The target is the association-domain protein of calcium/calmodulin-dependent protein kinase II from Alphaproteobacteria.

Target sequence: MIAPAAADDKADVTAAMNAWKENLAAACGGGGAEKILPLYAEDGVLWGTISPTIRDDRAELEDYFVNACKKLPKLTVEFKDPLIRVYGGDTAINSGYYTFSYEKDGQPTLLPARYSFTLVKRDGNWLIVDHHSSTMPK

Starting minibinder sequence: SLKEMETLYGSLQELAAKLEKVGSKDAQELKGAVLYIMKQLAEGKANYDELQKFVNTYAKKFAGDAEISAYVWRLRVLVALLKEAYEESQ

Modelled complex:
């Protein structure tokens, strides 16, 4: 019988998601991909919003964020209604919508997307092991 | 959606807290702008076209301050997202 997730676990995963949001903004605000890469586990995998190919090692993850910050200047993101579930005290899934914003012609341009994050707790830290992001279907 | 509006309100609170920690004269002024927007939202008085104009004045005012300009950018993004969320809820 698995007990319900502790409130501290869900709060910790929520904090990890906020850190991802803030570190993306820091990375694309001039700080570089090193601001966000540590939030992904060593075995982390990314299906990025603006790349057709899976990113399944550290070099590919770095390449993705370097290119994303160039293509989408001043990139930031805001979550909509995150659905965070914690399982077994060490695995979490966050599914939902978020909206990216980037500078185009001096103005915020919005790019709505859908996501799923899978996180695992390793050595007391919630790390992203799988992240899928796609634009809204047409 | 209503939940998206609540999340975005939380992001305004976080921005105000960051500006409080910066503590400079310009950061305190921009924090006042964030609090004003939050008050308009909480009181159901928000006019998003007016709020965008309001925030754009700060983009011009602080154009020479790179740190504060980054925070103004975050505020401009949040107002754009709030406007979109409101229009979707109509």
């Amino acid at each position: 019988m698995i007990a319900p997730a502790a409130a501290d676990d869900k709060a910790d995963v929520t904090a990890a998601m906020n850190a991802w949001k803030e570190n993306l903004a820091a990375a694309c605000g001039g700080g570089g991909a090193e601001k966000i890469l540590p939030l992904y586990a060593e075995d982390g995998v990314l299906w990025g919003t603006i790349s057709p190919t899976i990113r399944d090692d550290r070099a590919e993850l770095e390449d993705y964020f370097v290119n994303a910050c160039k293509k989408l200047p001043k990139l930031t993101v805001e979550f909509k209604d995150p659905l965070i579930r914690v399982y077994g005290g060490d695995t979490a899934i966050n599914s939902g919508y978020y909206t990216f914003s980037y500078e185009k012609d001096g103005q915020p341009t919005l790019l709505p997307a859908r996501y799923s994050f899978t996180l695992v707790k390793r050595d007391g830290n919630w790390l992203i092991v799988d992240h899928h992001s796609s634009t809204m279907p047409k | 959606s209503l939940k998206e509006m609540e999340t975005l309100y939380g992001s305004l609170q976080e921005l105000a807290a960051k500006l409080e920690k910066v503590g400079s004269k310009d950061a305190q002024e921009l924090k006042g702008a964030v609090l004003y927007i939050m008050k308009q939202l909480a009181e159901g008085k928000a006019n998003y076209d007016e709020l965008q104009k309001f925030v754009n004045t700060y983009a011009k005012k602080f154009a020479g301050d790179a740190e504060i300009s980054a925070y103004v950018w975050r505020l401009r993004v949040l107002v754009a997202l709030l406007k979109e969320a409101y229009e979707e809820s109509q």

All structures and binding effects here come from computation, not experiment.

## Position 76

On the binder's fourth helix, Arg76 hydrogen-bonds to the target's Gln107 and Gly106 backbone and rests against Pro108. What comes of changing arginine 76 to leucine?

Predicted affinity rises, and this mutant becomes the running best. Leucine keeps only Pro108, whose nonpolar ring probably suits it. Elsewhere, the binder's Asn56 takes up a hydrogen bond to Gln107 and its Ala80 meets the target's Leu110, while the first helix loses several polar contacts.

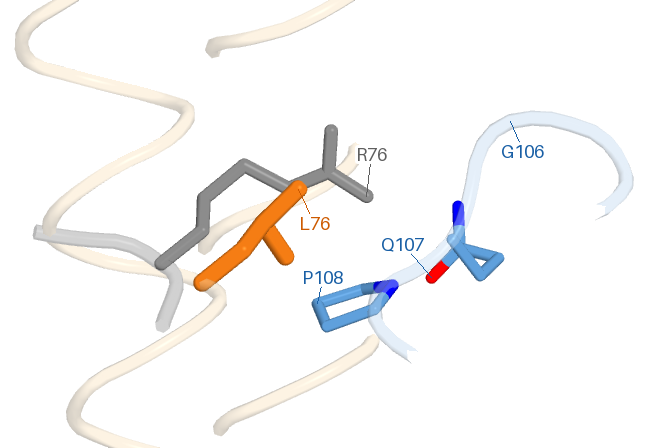
Arginine 76 to leucine beside Gly106, Gln107 and Pro108, with the old side chain gray, the new one orange and target residues blue. Dashes in these pictures mark polar contacts in a single prediction; the discussion ignores those that don't recur across predictions.

## Position 73

Trp73, on the same binder helix, lies against the target's Lys74, Glu103, Gly106, Gln107 and Pro108. How does tryptophan 73 to asparagine fare?

The mutant is far less likely to bind, by the model, which finds no reliable placement for it. A small amide presumably cannot cover the surface that the broad ring does.

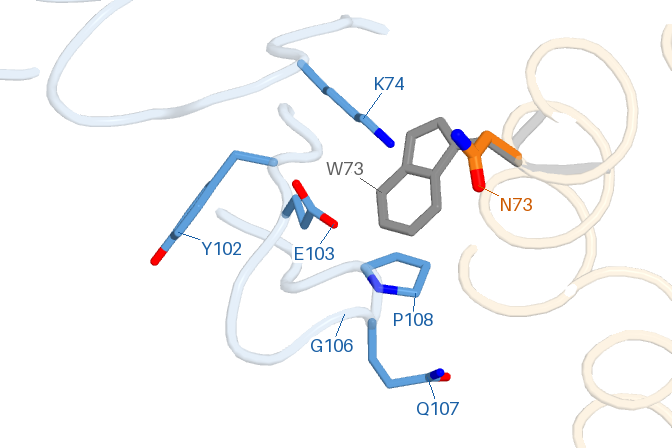
Tryptophan 73 to asparagine, overlaid on the earlier pose, near the target's Lys74, Glu103 and Pro108.

## Position 81

The binder's Leu81 sits against Glu78, Thr99 and Leu110 on the target's strands. Does leucine 81 to isoleucine make a difference?

Predicted affinity is lower. Isoleucine touches the same residues, so the contacts offer little explanation, though branching nearer the backbone may fit this surface less well.

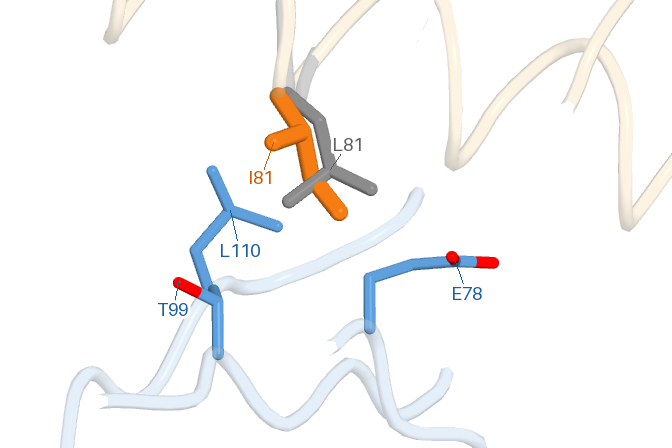
Leucine 81 to isoleucine with the target's Glu78, Thr99 and Leu110.

## Position 77

Val77, in the binder's fourth helix, nestles against the target's Ser101 and Pro108. What follows from valine 77 to tyrosine?

The edit is predicted to be severely damaging, and the modelled complex has no dependable arrangement. The likely reason is that a space suited to valine cannot hold an aromatic ring.

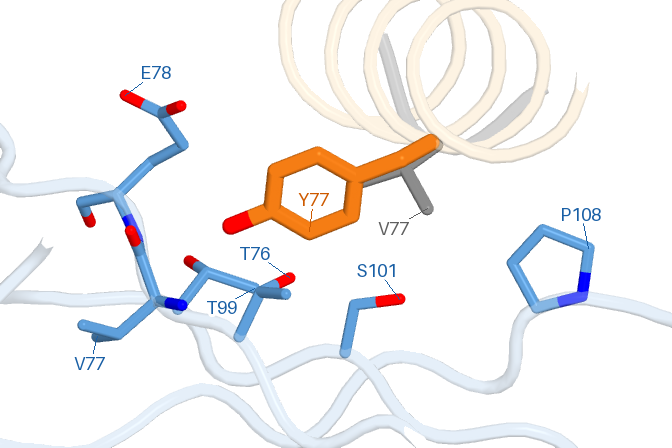
Valine 77 to tyrosine, overlaid on the earlier pose, near the target's Thr99, Ser101 and Pro108.

## Position 76 again

The binder's Leu76 touches the target's Pro108. What happens with leucine 76 to glutamine?

Predicted affinity falls. Glutamine still reaches Pro108 but does not recover arginine's hydrogen bonds, and the binder's Trp73 trades the target's Gly106 for Tyr102. A polar amide is probably a poorer partner for the proline ring.

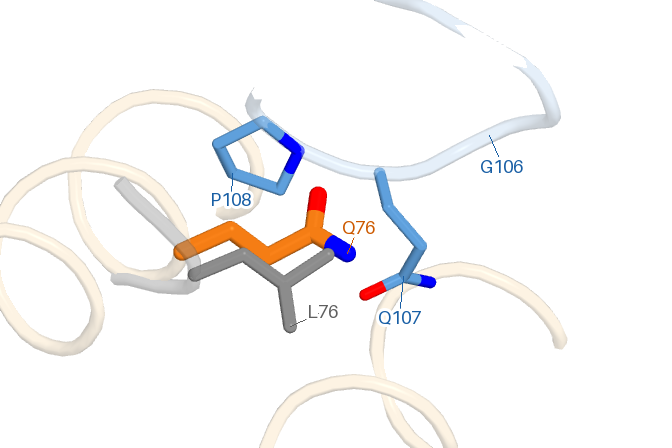
Leucine 76 to glutamine beside the target's Gly106, Gln107 and Pro108.

## Position 4

On the binder's first helix, Glu4 leans on the target's Lys80 and forms a salt bridge with it. What is the effect of glutamate 4 to phenylalanine?

Predicted affinity is higher, so Phe4 joins Leu76 in the running best. The ring spreads across the target's Glu78, Phe79 and Lys80. Covering this strand, including the hydrocarbon stems of its charged residues, seems worth more than an exposed salt bridge.

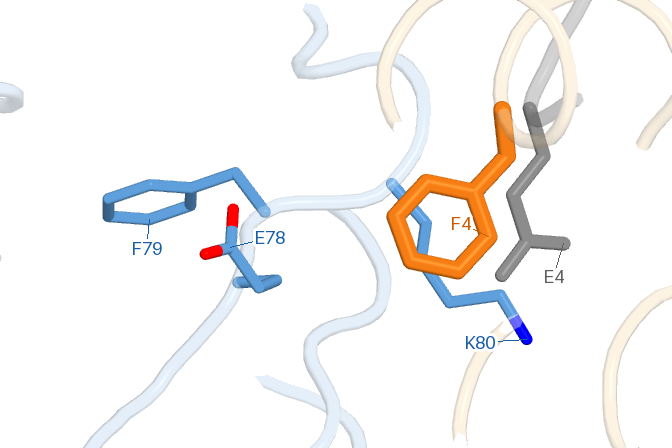
Glutamate 4 to phenylalanine with the target's Glu78, Phe79 and Lys80.

## Position 76 with Phe4

The binder's Leu76 still rests on the target's Pro108. With Phe4 present, how does leucine 76 to glutamine turn out?

Once more the mutant is less likely to bind, by the model. Glutamine keeps Pro108 and Trp73 shifts as before, while the binder's Arg74 exchanges its salt bridge to the target's Glu78 for one to Glu22. The apparent preference for leucine holds in both backgrounds.

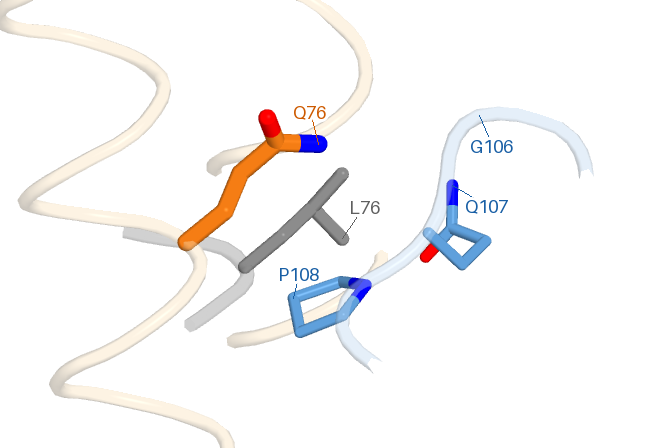
Leucine 76 to glutamine in the Phe4 binder, near the target's Gly106, Gln107 and Pro108.

## Position 73 with Phe4

The binder's Trp73 still spans the target's Lys74, Glu103 and Gly106 through Pro108. What does tryptophan 73 to asparagine do in this background?

Predicted affinity falls steeply. Asparagine makes no lasting contact with the target, and the packing gained at Phe4 evidently cannot make up for the missing ring.

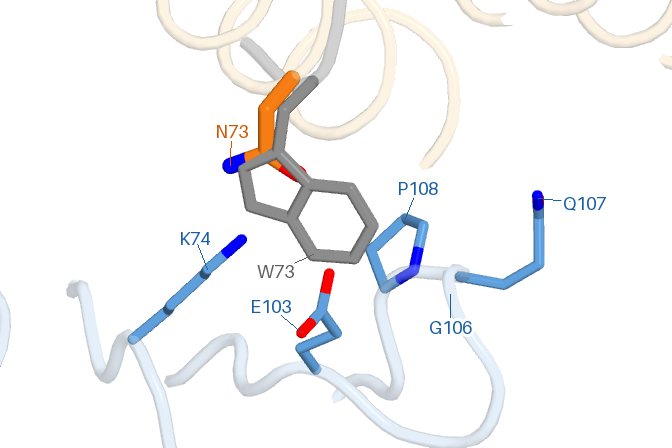
Tryptophan 73 to asparagine in the Phe4 binder, near the target's Lys74, Glu103 and Pro108.

## An acid at position 73

The target patch under Trp73 includes a positive Lys74 and a negative Glu103. How does the binder respond to tryptophan 73 to glutamate?

Predicted affinity is much lower. Glutamate forms a salt bridge with Lys74 but also sits near the like charge of Glu103, and the binder's Val77 loses the target's Pro108. One ion pair appears a poor substitute for broad packing.

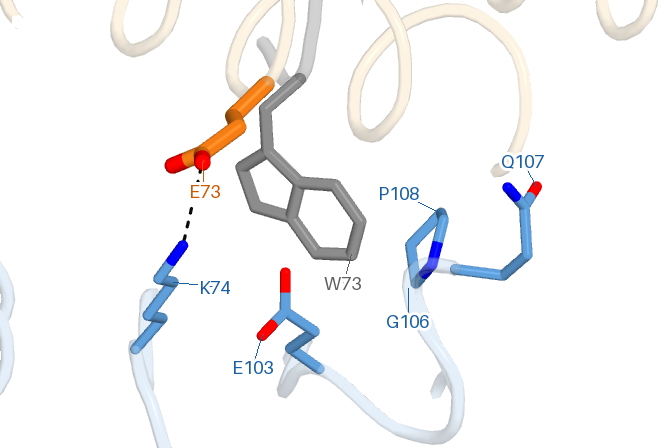
Tryptophan 73 to glutamate with the target's Lys74, Glu103 and Pro108.

## Position 84

Farther along the binder's fourth helix, Glu84 lies against the target's Leu110. What results from glutamate 84 to isoleucine?

The edit is predicted to be highly damaging. Isoleucine only grazes Leu110, and the binder's Lys3, Phe4 and Trp73 each lose a contact. Although nonpolar, its shorter, branched side chain may lack the reach of glutamate's stem.

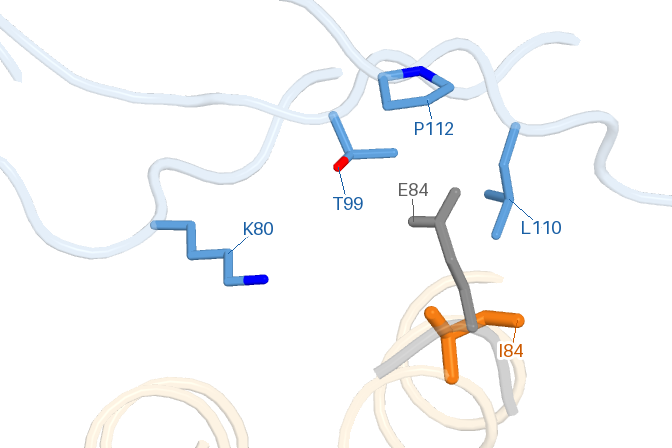
Glutamate 84 to isoleucine near the target's Lys80, Thr99, Leu110 and Pro112.

## Position 1

Ser1, at the binder's tip, just brushes the target's Asp81. Does serine 1 to alanine matter?

The edit is predicted to be tolerated, with no clear gain, so serine stays. Alanine has no stable target contact, suggesting that this end contributes little.

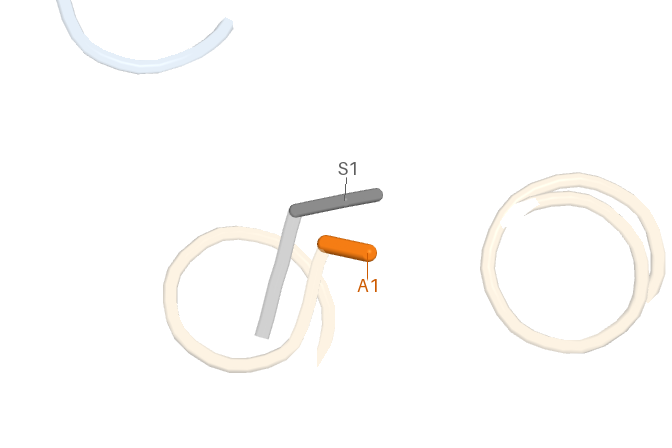
Serine 1 to alanine, with no target residue near enough to be drawn.

## Position 84 again

The binder's Glu84 carries a negative charge and touches the target's Leu110. What about glutamate 84 to glutamine?

Predicted affinity is about the same, and the running best keeps glutamate. Glutamine preserves the Leu110 contact. Taken with isoleucine, this suggests that length and shape, perhaps with a polar tip, matter more than charge.

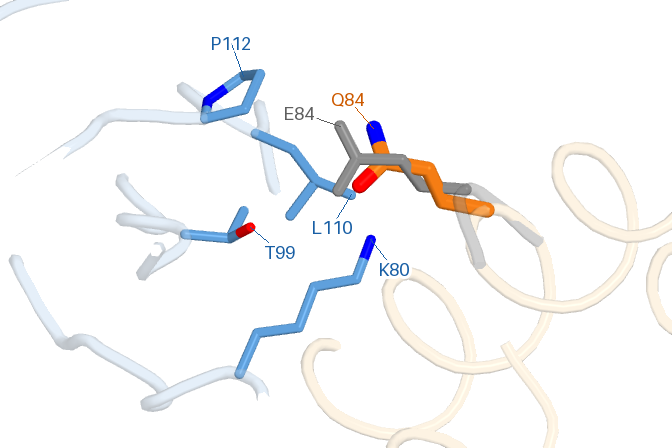
Glutamate 84 to glutamine near the target's Lys80, Thr99, Leu110 and Pro112.

## Valine at position 76

Leu76 is one of the binder residues covering the target's Pro108. Where does leucine 76 to valine lead?

Predicted affinity falls sharply. Valine still touches Pro108, but the binder's Val77 no longer does, and its Asn56 loses the hydrogen bond to the target's Gln107. Being nonpolar seems insufficient, and leucine's extra length may be needed to seat this region.

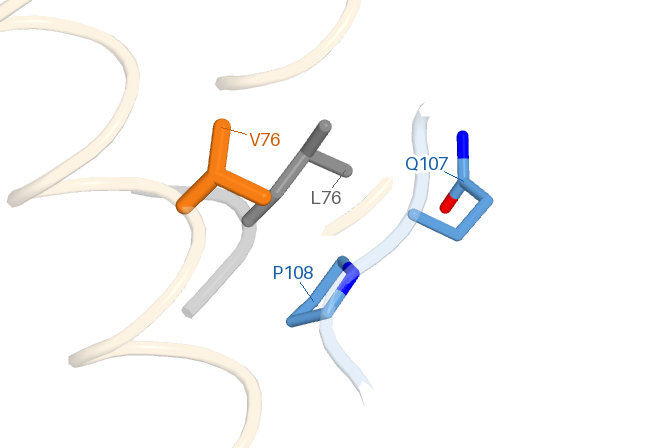
Leucine 76 to valine beside the target's Gln107 and Pro108.

## A base at position 73

The binder's Trp73 contacts the target's Glu103, along with Lys74 and Gly106 through Pro108. What does tryptophan 73 to lysine bring?

By the model, this mutant is much less likely to bind, and its position on the target is uncertain. Neutral, negative and positive replacements all fare badly, which points to the large flat ring as the important feature.

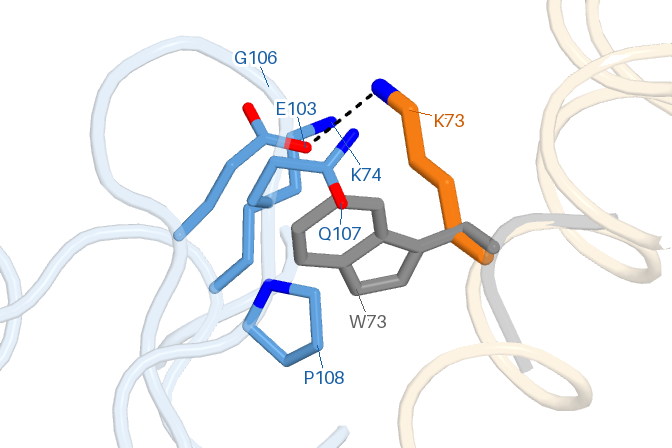
Tryptophan 73 to lysine near the target's Lys74, Glu103 and Pro108.

## Position 74

Arg74, on the binder's fourth helix, forms a salt bridge with the target's Glu78. How does arginine 74 to tryptophan compare?

Predicted affinity hardly moves, and arginine is retained. Tryptophan finds no consistent partner, while the binder's Glu84 gains a salt bridge to the target's Lys80. The original bridge may be dispensable, or the new one may offset its loss.

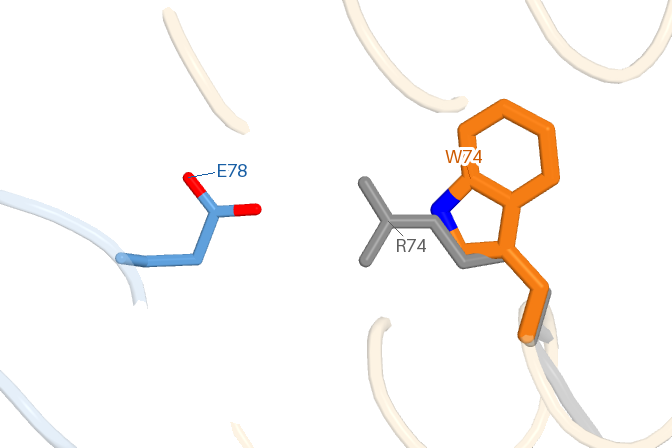
Arginine 74 to tryptophan with the target's Glu78.

## Position 80

The binder's Ala80, also in the fourth helix, touches the target's Pro108 and Leu110. What is the result of alanine 80 to tyrosine?

The edit is predicted to be tolerated but no better, so it is not carried forward. Tyrosine keeps both contacts and hydrogen-bonds to the target's Gln107. There seems to be room for a ring, though the added bond brings no evident benefit.

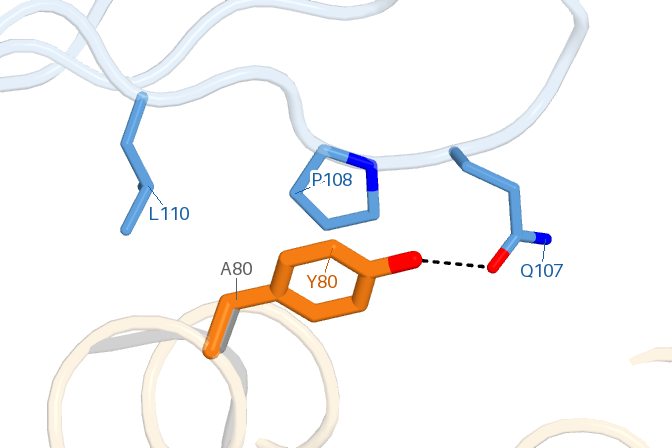
Alanine 80 to tyrosine with the target's Gln107, Pro108 and Leu110.

## Position 80 again

The target's Pro108 and Leu110, which the binder's Ala80 touches, are both nonpolar. How does alanine 80 to leucine perform?

Predicted affinity is lower. Leucine meets the same residues, but contacts shift elsewhere, and the binder's Asn56 loses the target's Gln107. Since tyrosine fits, size alone is not the cause; leucine's forked shape may nudge the binder out of position.

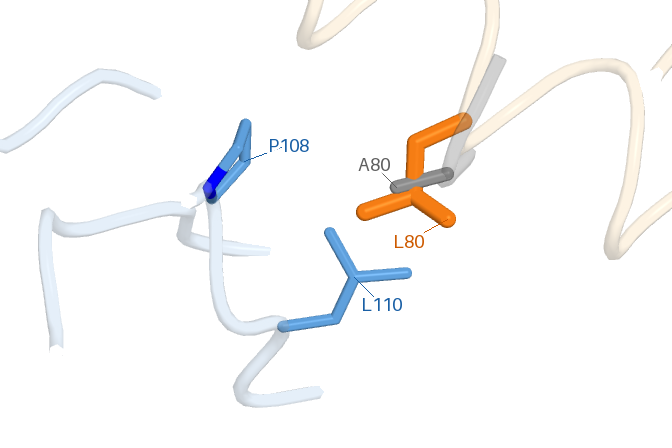
Alanine 80 to leucine with the target's Pro108 and Leu110.

## Position 11

In the running best, Ser11 on the first helix has no persistent contact with the target. What does serine 11 to lysine do?

The edit is predicted to be advantageous, and Lys11 enters the running best. The contacts do not explain this, since the only new one is a like-charge approach to the target's Lys21. Lysine's greater tendency to form helices is one possibility.

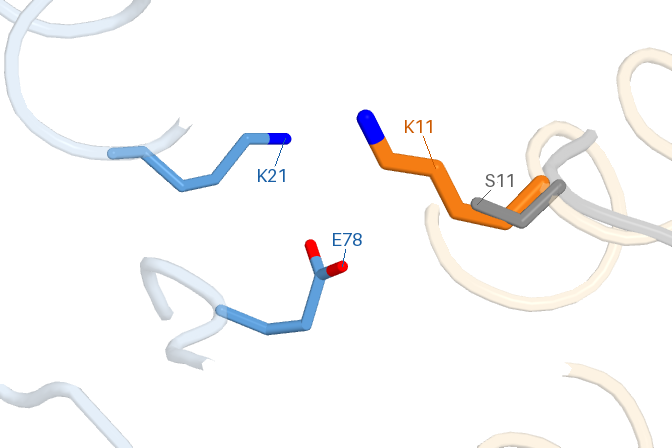
Serine 11 to lysine near the target's Lys21 and Glu78.

## Position 34

Val34, in the binder's second helix, makes no regular contact with the target. Is anything changed by valine 34 to threonine?

Predicted affinity is essentially unchanged, and valine remains. Threonine is similar in shape and likewise stays clear of the target, which probably explains the indifference.

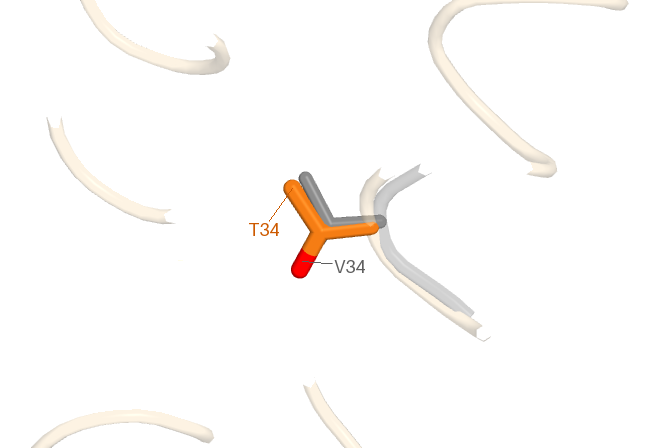
Valine 34 to threonine, with no target residue close enough to be shown.

## The overall best

The best design combines arginine 76 to leucine, glutamate 4 to phenylalanine and serine 11 to lysine. Its predicted affinity is far higher than that of the start, and its interface is modelled with confidence.

Final sequence: SLKFMETLYGKLQELAAKLEKVGSKDAQELKGAVLYIMKQLAEGKANYDELQKFVNTYAKKFAGDAEISAYVWRLLVLVALLKEAYEESQ

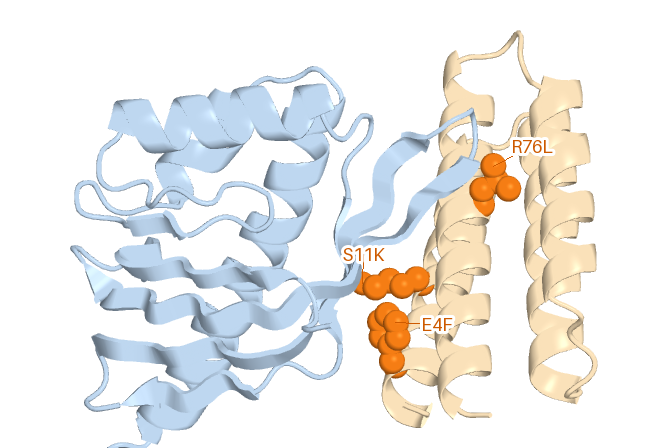
The whole final complex, with the target pale blue, the binder pale orange and side chains that differ from the start as orange spheres.

## What this target wants

The predictions favor close packing by the binder's fourth helix, especially around the target's Pro108 and Leu110. The preferred binder side chains are a broad tryptophan ring at 73, leucine at 76, a compact valine at 77, leucine at 81, and glutamate or glutamine at 84. Alanine or tyrosine serves at 80. On the first helix, the model prefers phenylalanine at 4, over the strand bearing the target's Glu78 and Lys80, and lysine at 11, for unclear reasons. Positions 1, 34 and 74 tolerate the replacements tried.

The predictions argue against polar or charged replacements at 73, arginine or glutamine at 76, tyrosine at 77 and leucine at 80. They also disfavor side chains that branch next to the backbone at 76, 81 and 84. Overall, a well-fitting shape appears to count for more than an extra hydrogen bond or salt bridge.